Biochemist: The target is the bacterial fatty acid metabolism regulator protein: MPKGIPLTEDEQAKRRHEIFHQVVAIFLKKGFQETSMREIAEAAGLGKSTLYDYFKTKDDILLYFFEDQIRDLTEIAQKIALRNIPANERLHQIMEAHLNLLQANKSLFLKLMMEAQRLKLDSQKKIQMNRHAYQDLLRGLIEEGIREGVYRKVDPLLAARMLINIMTPVVFTSRPTGSPQEMLEETMDIFLKGLQA

The starting minibinder is: SNSDYSKGAALLLMFFKIQDMDFDLRTEEDLEAFFEEIEGIVDDIIDDVFEDEEEDEEVEEEKEKDREELLEAIKENAKRVLKHKLEEAKQ

The two are predicted to dock like this:
């Protein structure tokens, strides 16, 4: 097919996502450090110019992976934040969504986590900035609860950071006190009672 | 599949925790404290990733290799972050 019409931003985003999935499987098989951009394109059956149109470097592919994970969490949280239900329930549902975030492959995630340590520091900073946007979403919900008199006056950013960090004993523990869902429910009960006006 | 689901959330949280620890580094003393704390965090990550694997020698070798690789990568990155911050402070 001859190329005569440029892609829209939505079409480009969908194509980037499709190319990403083709490429990440190759990283898993061959190793991130051992594989060049040219080798990735060849193995994926992509034209070299096609890969470079969407990802300038290997760092950009890895950055996209982490941005994609954060975007999925943030989009789910944004949908829940708009629900016409009490603030406590919205925060609870967001943390349930966080707990239940689907991962395609744990081994892939571990390998990409290792490679993220080798990213340029500017790229690592971009990942941090995207994570802070998720924190700011939670901060906004807490601020809303404070304005409505549901929550007592606290620093809303500190409260948002605490809320995210209390997930650690729910998901990482050698001494569980129940199922992850049961531990989340108790953890949220403690947190929200502390926040209550 | 439920444990894969839970473990994915755990891995992302731990990645973000390590990133925060990196960007909080200010001194060589901070780096020493980081090294002491990070070994336990890495052990937890590796245990989580391998939780559902059968216990045999091949799995244990892979587990130890991944543990050592992750730990080395995190420690080397922390050194880079601190060095970069100290160089910026001189400007």
């Amino acid at each position: 097919m001859p190329k005569g019409i440029p892609l829209t931003e939505d079409e480009q985003a969908k194509r980037r996502h499709e190319i990403f999935h083709q490429v990440v499987a190759i990283f898993l098989k061959k190793g991130f450090q051992e594989t060049s951009m040219r080798e990735i394109a060849e193995a994926a059956g992509l034209g070299k110019s096609t890969l470079y149109d969407y990802f300038k470097t290997k760092d950009d592919i890895l950055l996209y992976f982490f941005e994609d994970q954060i975007r999925d969490l943030t989009e789910i949280a944004q949908k829940i934040a708009l629900r016409n239900i009490p603030a406590n329930e919205r925060l609870h549902q967001i943390m349930e969504a966080h707990l239940n975030l689907l991962q395609a492959n744990k081994s892939l995630f571990l390998k990409l986590m290792m490679e993220a340590q080798r990213l340029k520091l500017d790229s690592q900073k971009k990942i941090q900035m995207n994570r802070h946007a998720y924190q700011d979403l939670l901060r906004g919900l807490i601020e809303e609860g404070i304005r409505e008199g549901v929550y007592r006056k606290v620093d809303p950013l500190l409260a948002a950071r605490m809320l995210i960090n209390i997930m650690t004993p729910v998901v990482f523990t050698s001494r569980p006190t129940g199922s992850p869902q049961e531990m989340l429910e108790e953890t949220m009960d403690i947190f929200l009672k502390g926040l209550q006006a | 599949s439920n444990s894969d689901y839970s473990k994915g959330a755990a891995l992302l949280l731990m990645f973000f925790k390590i990133q925060d620890m990196d960007f909080d580094l200010r001194t060589e003393e901070d780096l020493e404290a980081f090294f002491e704390e990070i070994e336990g965090i890495v052990d937890d990550i590796i245990d989580d990733v391998f939780e559902d694997e059968e216990e045999d020698e091949e799995v244990e070798e892979e587990k130890e290799k991944d543990r050592e690789e992750l730990l080395e990568a995190i420690k080397e990155n922390a050194k880079r972050v601190l060095k970069h911050k100290l160089e910026e402070a001189k400007q």

Structural biologist: All structures and effects on binding here come from computed models of the complex, not from measurements.

Biochemist: What does p.Asp4Leu do? This binder loop aspartate only grazes target Gln103 and Lys106.

Structural biologist: It is predicted to be strongly deleterious. The model cannot place the candidate reliably, and the aspartate's faint contacts don't explain why.

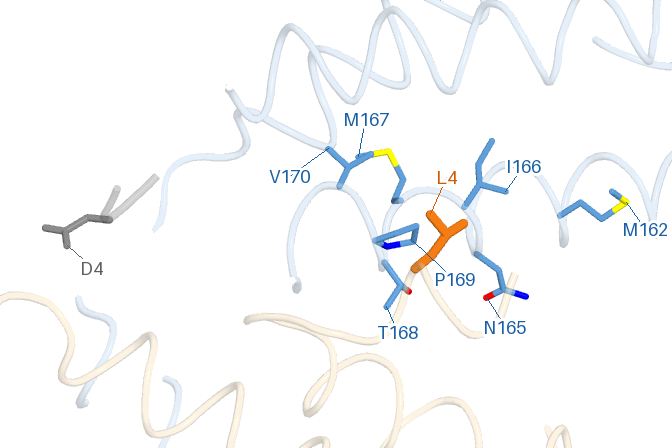
Binder p.Asp4Leu overlaid on the parent's pose, with the old side chain gray, the new one orange, and target residues including Asn165, Met167 and Thr168 blue. Each close-up shows one of several predicted models, with close polar atoms joined by dashes; some don't hold up in repeat predictions, and the text doesn't count them.

Biochemist: And p.Asp4Ser, replacing the same aspartate?

Structural biologist: That ranks higher and becomes the parent. Ser4 brushes target Asn100, and binder Leu13 gains contact with target His98. Since leucine also removes the charge, the benefit may lie in being small and polar.

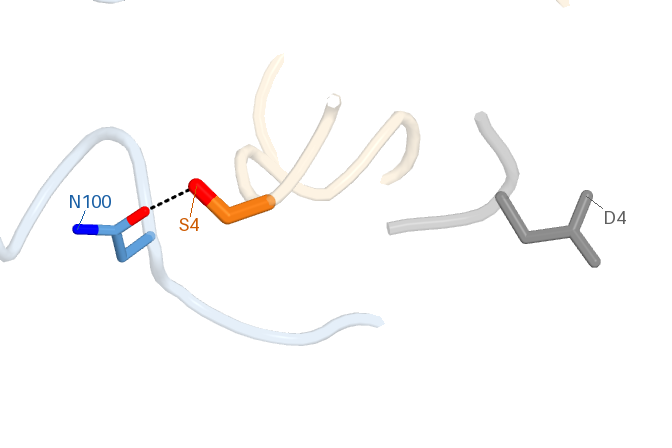
Binder p.Asp4Ser near target Asn100, with the earlier binder overlaid on the new pose.

Biochemist: In helix 1, binder Gln19 hydrogen-bonds to target Arg131 and the Gln124 backbone, and lies against Gln128. What about p.Gln19His?

Structural biologist: The modelled interaction gets much weaker. His19 bonds only to target Gln124. Binder Asp20 gains a bond to target Gln135, but binder Leu11, Leu13 and Met14 all lose contacts. A rigid ring probably cannot bridge the partners that glutamine reaches.

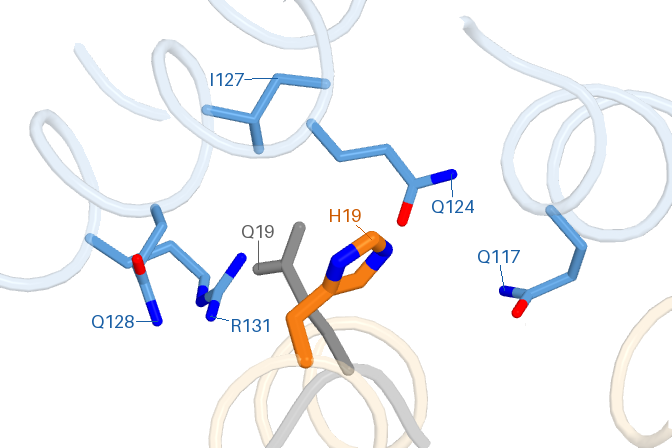
Binder p.Gln19His among target Gln124, Gln128 and Arg131.

Biochemist: How does p.Glu69Pro/p.Glu88Asp fare? In helix 3, binder Glu69 touches target Met114 and forms a salt bridge with Arg118, while binder Glu88 skims target Lys125.

Structural biologist: By the model, it is far less likely to bind, and no dependable arrangement emerges. Proline plausibly disrupts the helix while removing the salt bridge, though the two substitutions aren't tested separately.

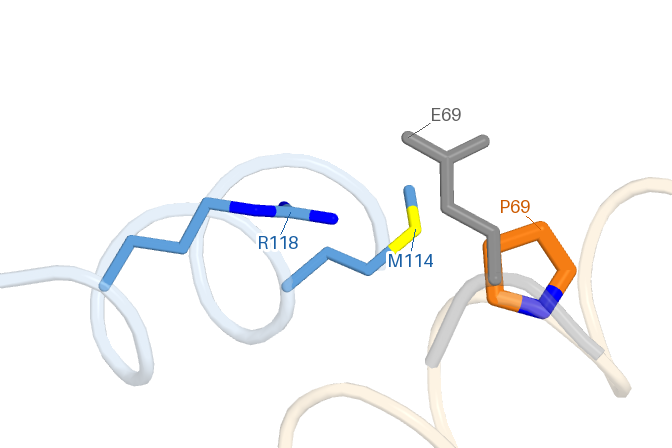
Binder p.Glu69Pro with target Met114 and Arg118.

Biochemist: Binder Ile74, on that helix, rests against target Gln117. What happens with p.Ile74Arg?

Structural biologist: The candidate ranks far lower, with no trustworthy placement to read contacts from. A long, charged side chain may not fit where the compact isoleucine sits.

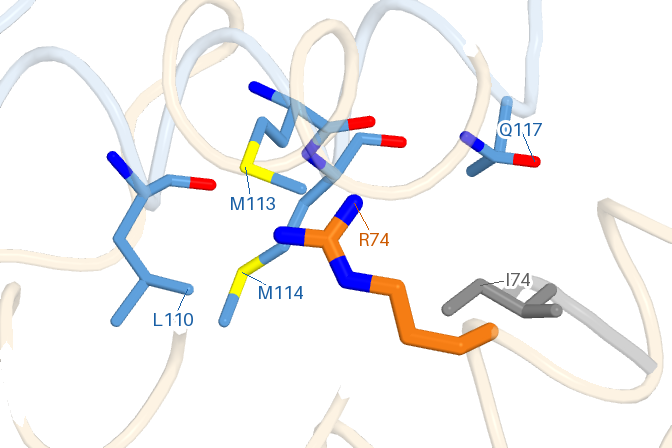
Binder p.Ile74Arg overlaid on the parent's pose, near target Met113, Met114 and Gln117.

Biochemist: Nearby, binder Leu70 contacts target Met114. What of p.Leu70Met?

Structural biologist: It is predicted to be highly deleterious. Met70 still meets target Met114, but binder Leu11 trades target Lys106 for Met113, and binder Phe23 loses target Gln124 and Lys125. Leucine's shape may help seat helix 1 indirectly.

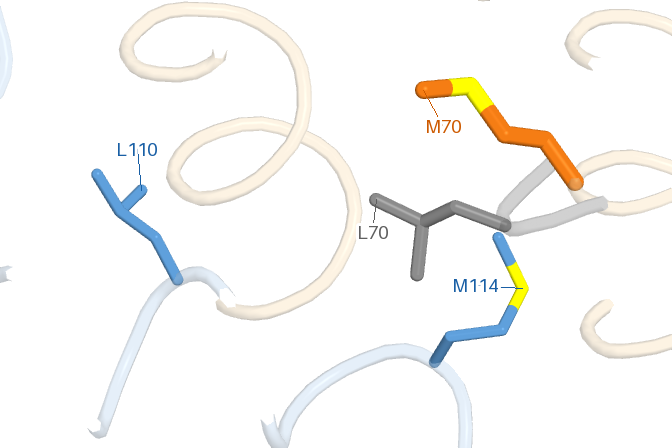
Binder p.Leu70Met beside target Leu110 and Met114.

Biochemist: What about p.Asp22Ile/p.Asp44Ile? Binder Asp22 in helix 1 hardly reaches target Gln117, and binder Asp44 in helix 2 only brushes target Phe172.

Structural biologist: The modelled interaction gets stronger, and both substitutions join the parent. Ile44 settles against target Phe172, while Ile22 stays marginal. Binder Gln19 now hydrogen-bonds to target Gln117 and Gln124, giving up its backbone bond, and binder Asp20 bonds to target Gln128. An aromatic ring probably prefers isoleucine to a carboxylate, but neither substitution can take the credit alone.

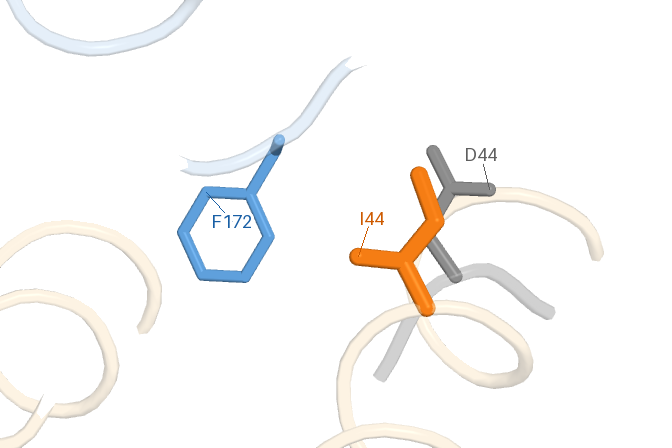
Binder p.Asp44Ile beside target Phe172.

Biochemist: Binder Phe16 lies against target Ile127, Asn130 and Arg131, and binder Ile45 against target Met113. How does p.Phe16Tyr/p.Ile45Leu compare?

Structural biologist: It is predicted to be neutral, so the parent stays. Tyr16 hydrogen-bonds to the backbone of target Ile127 but loses Asn130, and Leu45 scarcely reaches target Met113. Small gains and losses may cancel.

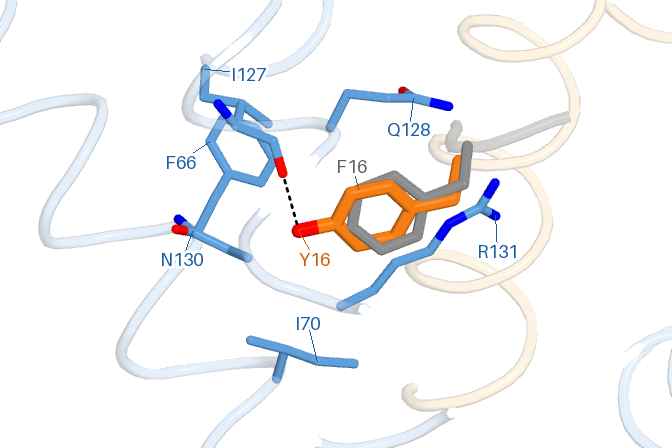
Binder p.Phe16Tyr among target Ile127, Asn130 and Arg131.

Biochemist: And p.Ser3Tyr/p.Phe15Ala? Binder loop residue Ser3 has no consistent partner, while Phe15 in helix 1 nestles among target Phe66, Met113, Ala116 and Ile127.

Structural biologist: This candidate ranks lower. Tyr3 grazes target Thr173, and Ala15 touches only target Phe109 and Met113. Emptying a hydrophobic pocket is the likely cost, although the tyrosine could contribute.

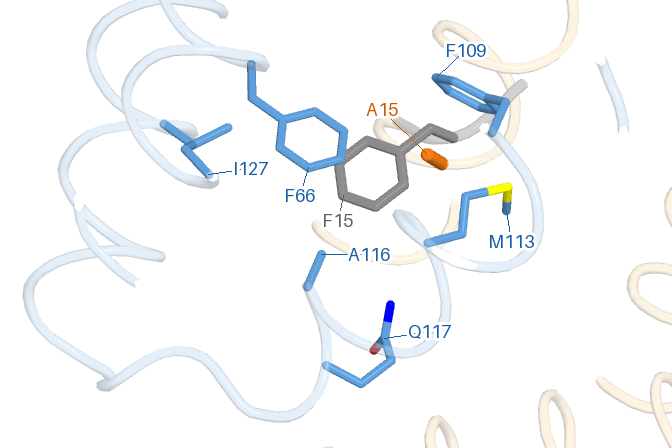
Binder p.Phe15Ala among target Phe66, Met113, Ala116 and Ile127.

Biochemist: The backbone of binder Gly8, in a loop, hydrogen-bonds to target Leu101 and Gln103. What does p.Gly8Thr do?

Structural biologist: The ranking hardly moves, and glycine stays. Thr8 leans on target Gln103, Lys106 and Phe109 without those backbone bonds, which looks like an even exchange.

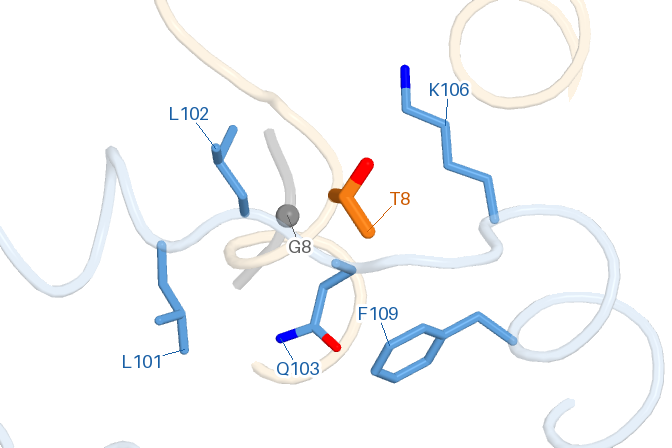
Binder p.Gly8Thr with target Leu101, Gln103, Lys106 and Phe109.

Biochemist: In this parent, binder Leu70 touches target Leu110 and Met114. What about p.Leu70Trp?

Structural biologist: The model makes it much less likely to bind. Trp70 keeps only target Met114, binder Leu12 loses target Gln69, and the hydrogen bonds of binder Gln19 rearrange. Taken with methionine, this suggests that the site needs leucine's shape as well as its hydrophobicity.

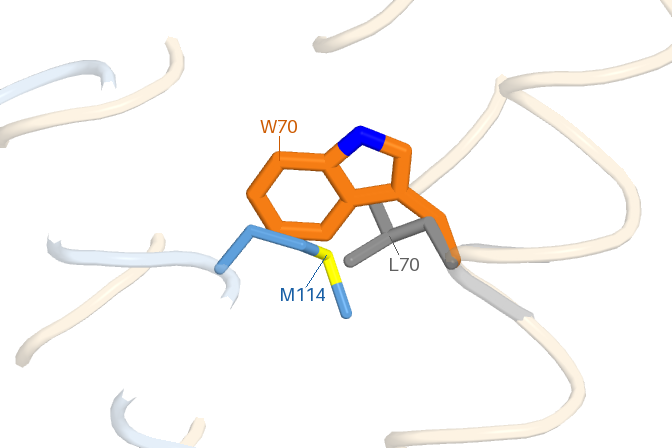
Binder p.Leu70Trp beside target Met114, with the earlier binder overlaid on the new pose.

Biochemist: Binder Ile22 makes only glancing contact with target Gln117. How does p.Ile22Thr fare?

Structural biologist: It ranks about level, so the parent keeps isoleucine. Thr22 has no lasting target contact, and binder Gln19 and Asp20 lose hydrogen bonds while Leu13 regains target His98. That tolerance hints that position 44 matters more in the earlier pair.

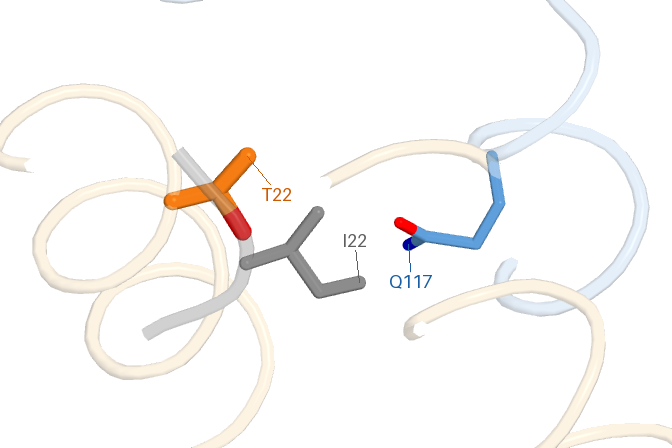
Binder p.Ile22Thr near target Gln117.

Biochemist: Binder Phe23, in helix 1, lies across target Gln124, Lys125 and Gln128. What happens with p.Phe23Glu?

Structural biologist: It is predicted to be beneficial and is carried forward. Glu23 hydrogen-bonds to target Gln128 and His132 and forms a salt bridge with Arg131. Binder Asp20 switches from target Gln128 to Gln135, and binder Asp24 pairs with target Arg161. This polar, positively charged patch probably suits a carboxylate better than a ring.

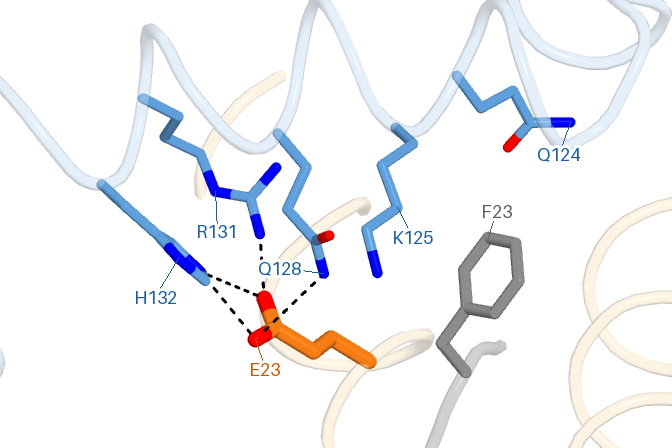
Binder p.Phe23Glu among target Gln128, Arg131 and His132.

Biochemist: What of p.Leu13Ser/p.Val49Lys? Binder Leu13 in helix 1 meets target His98, and binder Val49 in helix 2 meets target Lys106 and Leu110.

Structural biologist: The modelled interaction weakens. Ser13 hydrogen-bonds to target His98 and Lys49 touches target Ser107 and Leu110, but binder Asp66 loses its salt bridge to target Lys111 and its contact with Met114. Either lost hydrophobic surface or added positive charge near the target's lysines could be responsible.

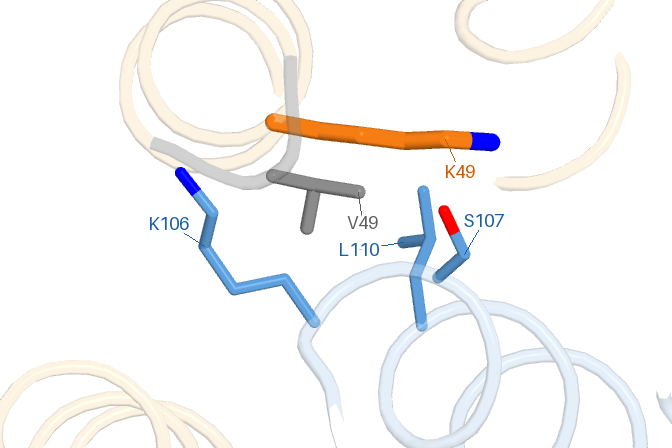
Binder p.Val49Lys with target Lys106, Ser107 and Leu110.

Biochemist: Binder Ile18, in helix 1, just reaches target Met113. And p.Ile18Met?

Structural biologist: The prediction is neutral, leaving the parent unchanged. Met18 skims target Met113 and Gln117, and binder Ile45 regains target Met113. The position seems too peripheral for this swap to matter.

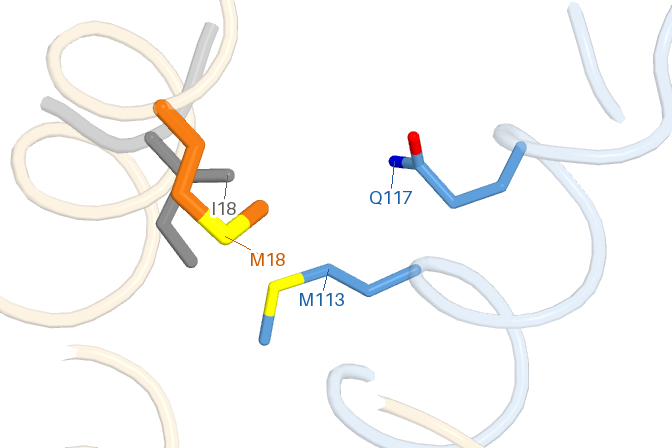
Binder p.Ile18Met near target Met113 and Gln117.

Biochemist: Which candidate ranks highest overall?

Structural biologist: The one carrying p.Asp4Ser/p.Asp22Ile/p.Phe23Glu/p.Asp44Ile, which ranks far above the start and has a confidently predicted interface. Its sequence is: SNSSYSKGAALLLMFFKIQDMIEDLRTEEDLEAFFEEIEGIVDIIIDDVFEDEEEDEEVEEEKEKDREELLEAIKENAKRVLKHKLEEAKQ

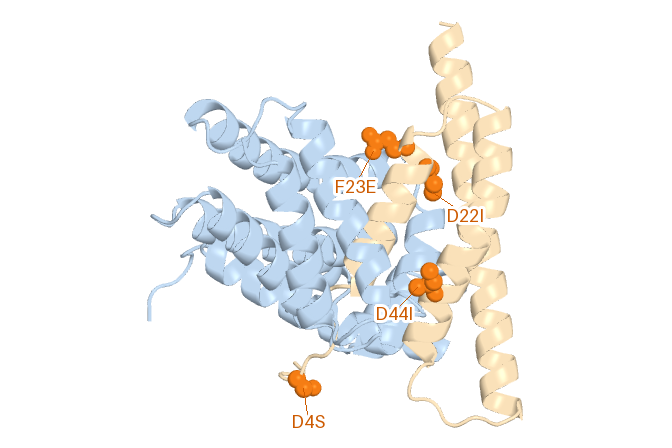
The whole final complex, with the target pale blue, the binder pale orange, and side chains that differ from the start as orange spheres.

Biochemist: So what does this target want from a binder?

Structural biologist: The predictions favor a helix 1 that begins hydrophobic and ends polar. Binder Leu11 through Phe16 cover a surface including target Phe66, Phe109, Met113 and Phe172, apparently best with a large side chain at position 15. Binder Gln19 then supplies hydrogen bonding, and acidic residues at 20, 23 and 24 pair with target Arg131 and Arg161.

Elsewhere, they favor a small polar residue at binder position 4, leucine at 70 against target Met114, and isoleucine at 74 against target Gln117. Paired substitutions also suggest a hydrophobic residue at 44 against target Phe172, and keeping binder Leu13, Val49 and Glu69. Binder positions 8, 16, 18, 22 and 45 tolerate the alternatives tried.

The models argue against leucine at 4, histidine at 19, methionine or tryptophan at 70 and arginine at 74. Less certainly, they also discourage proline within helix 3, shrinking the hydrophobic side chains of helix 1, and placing positive charge beside the target's lysines.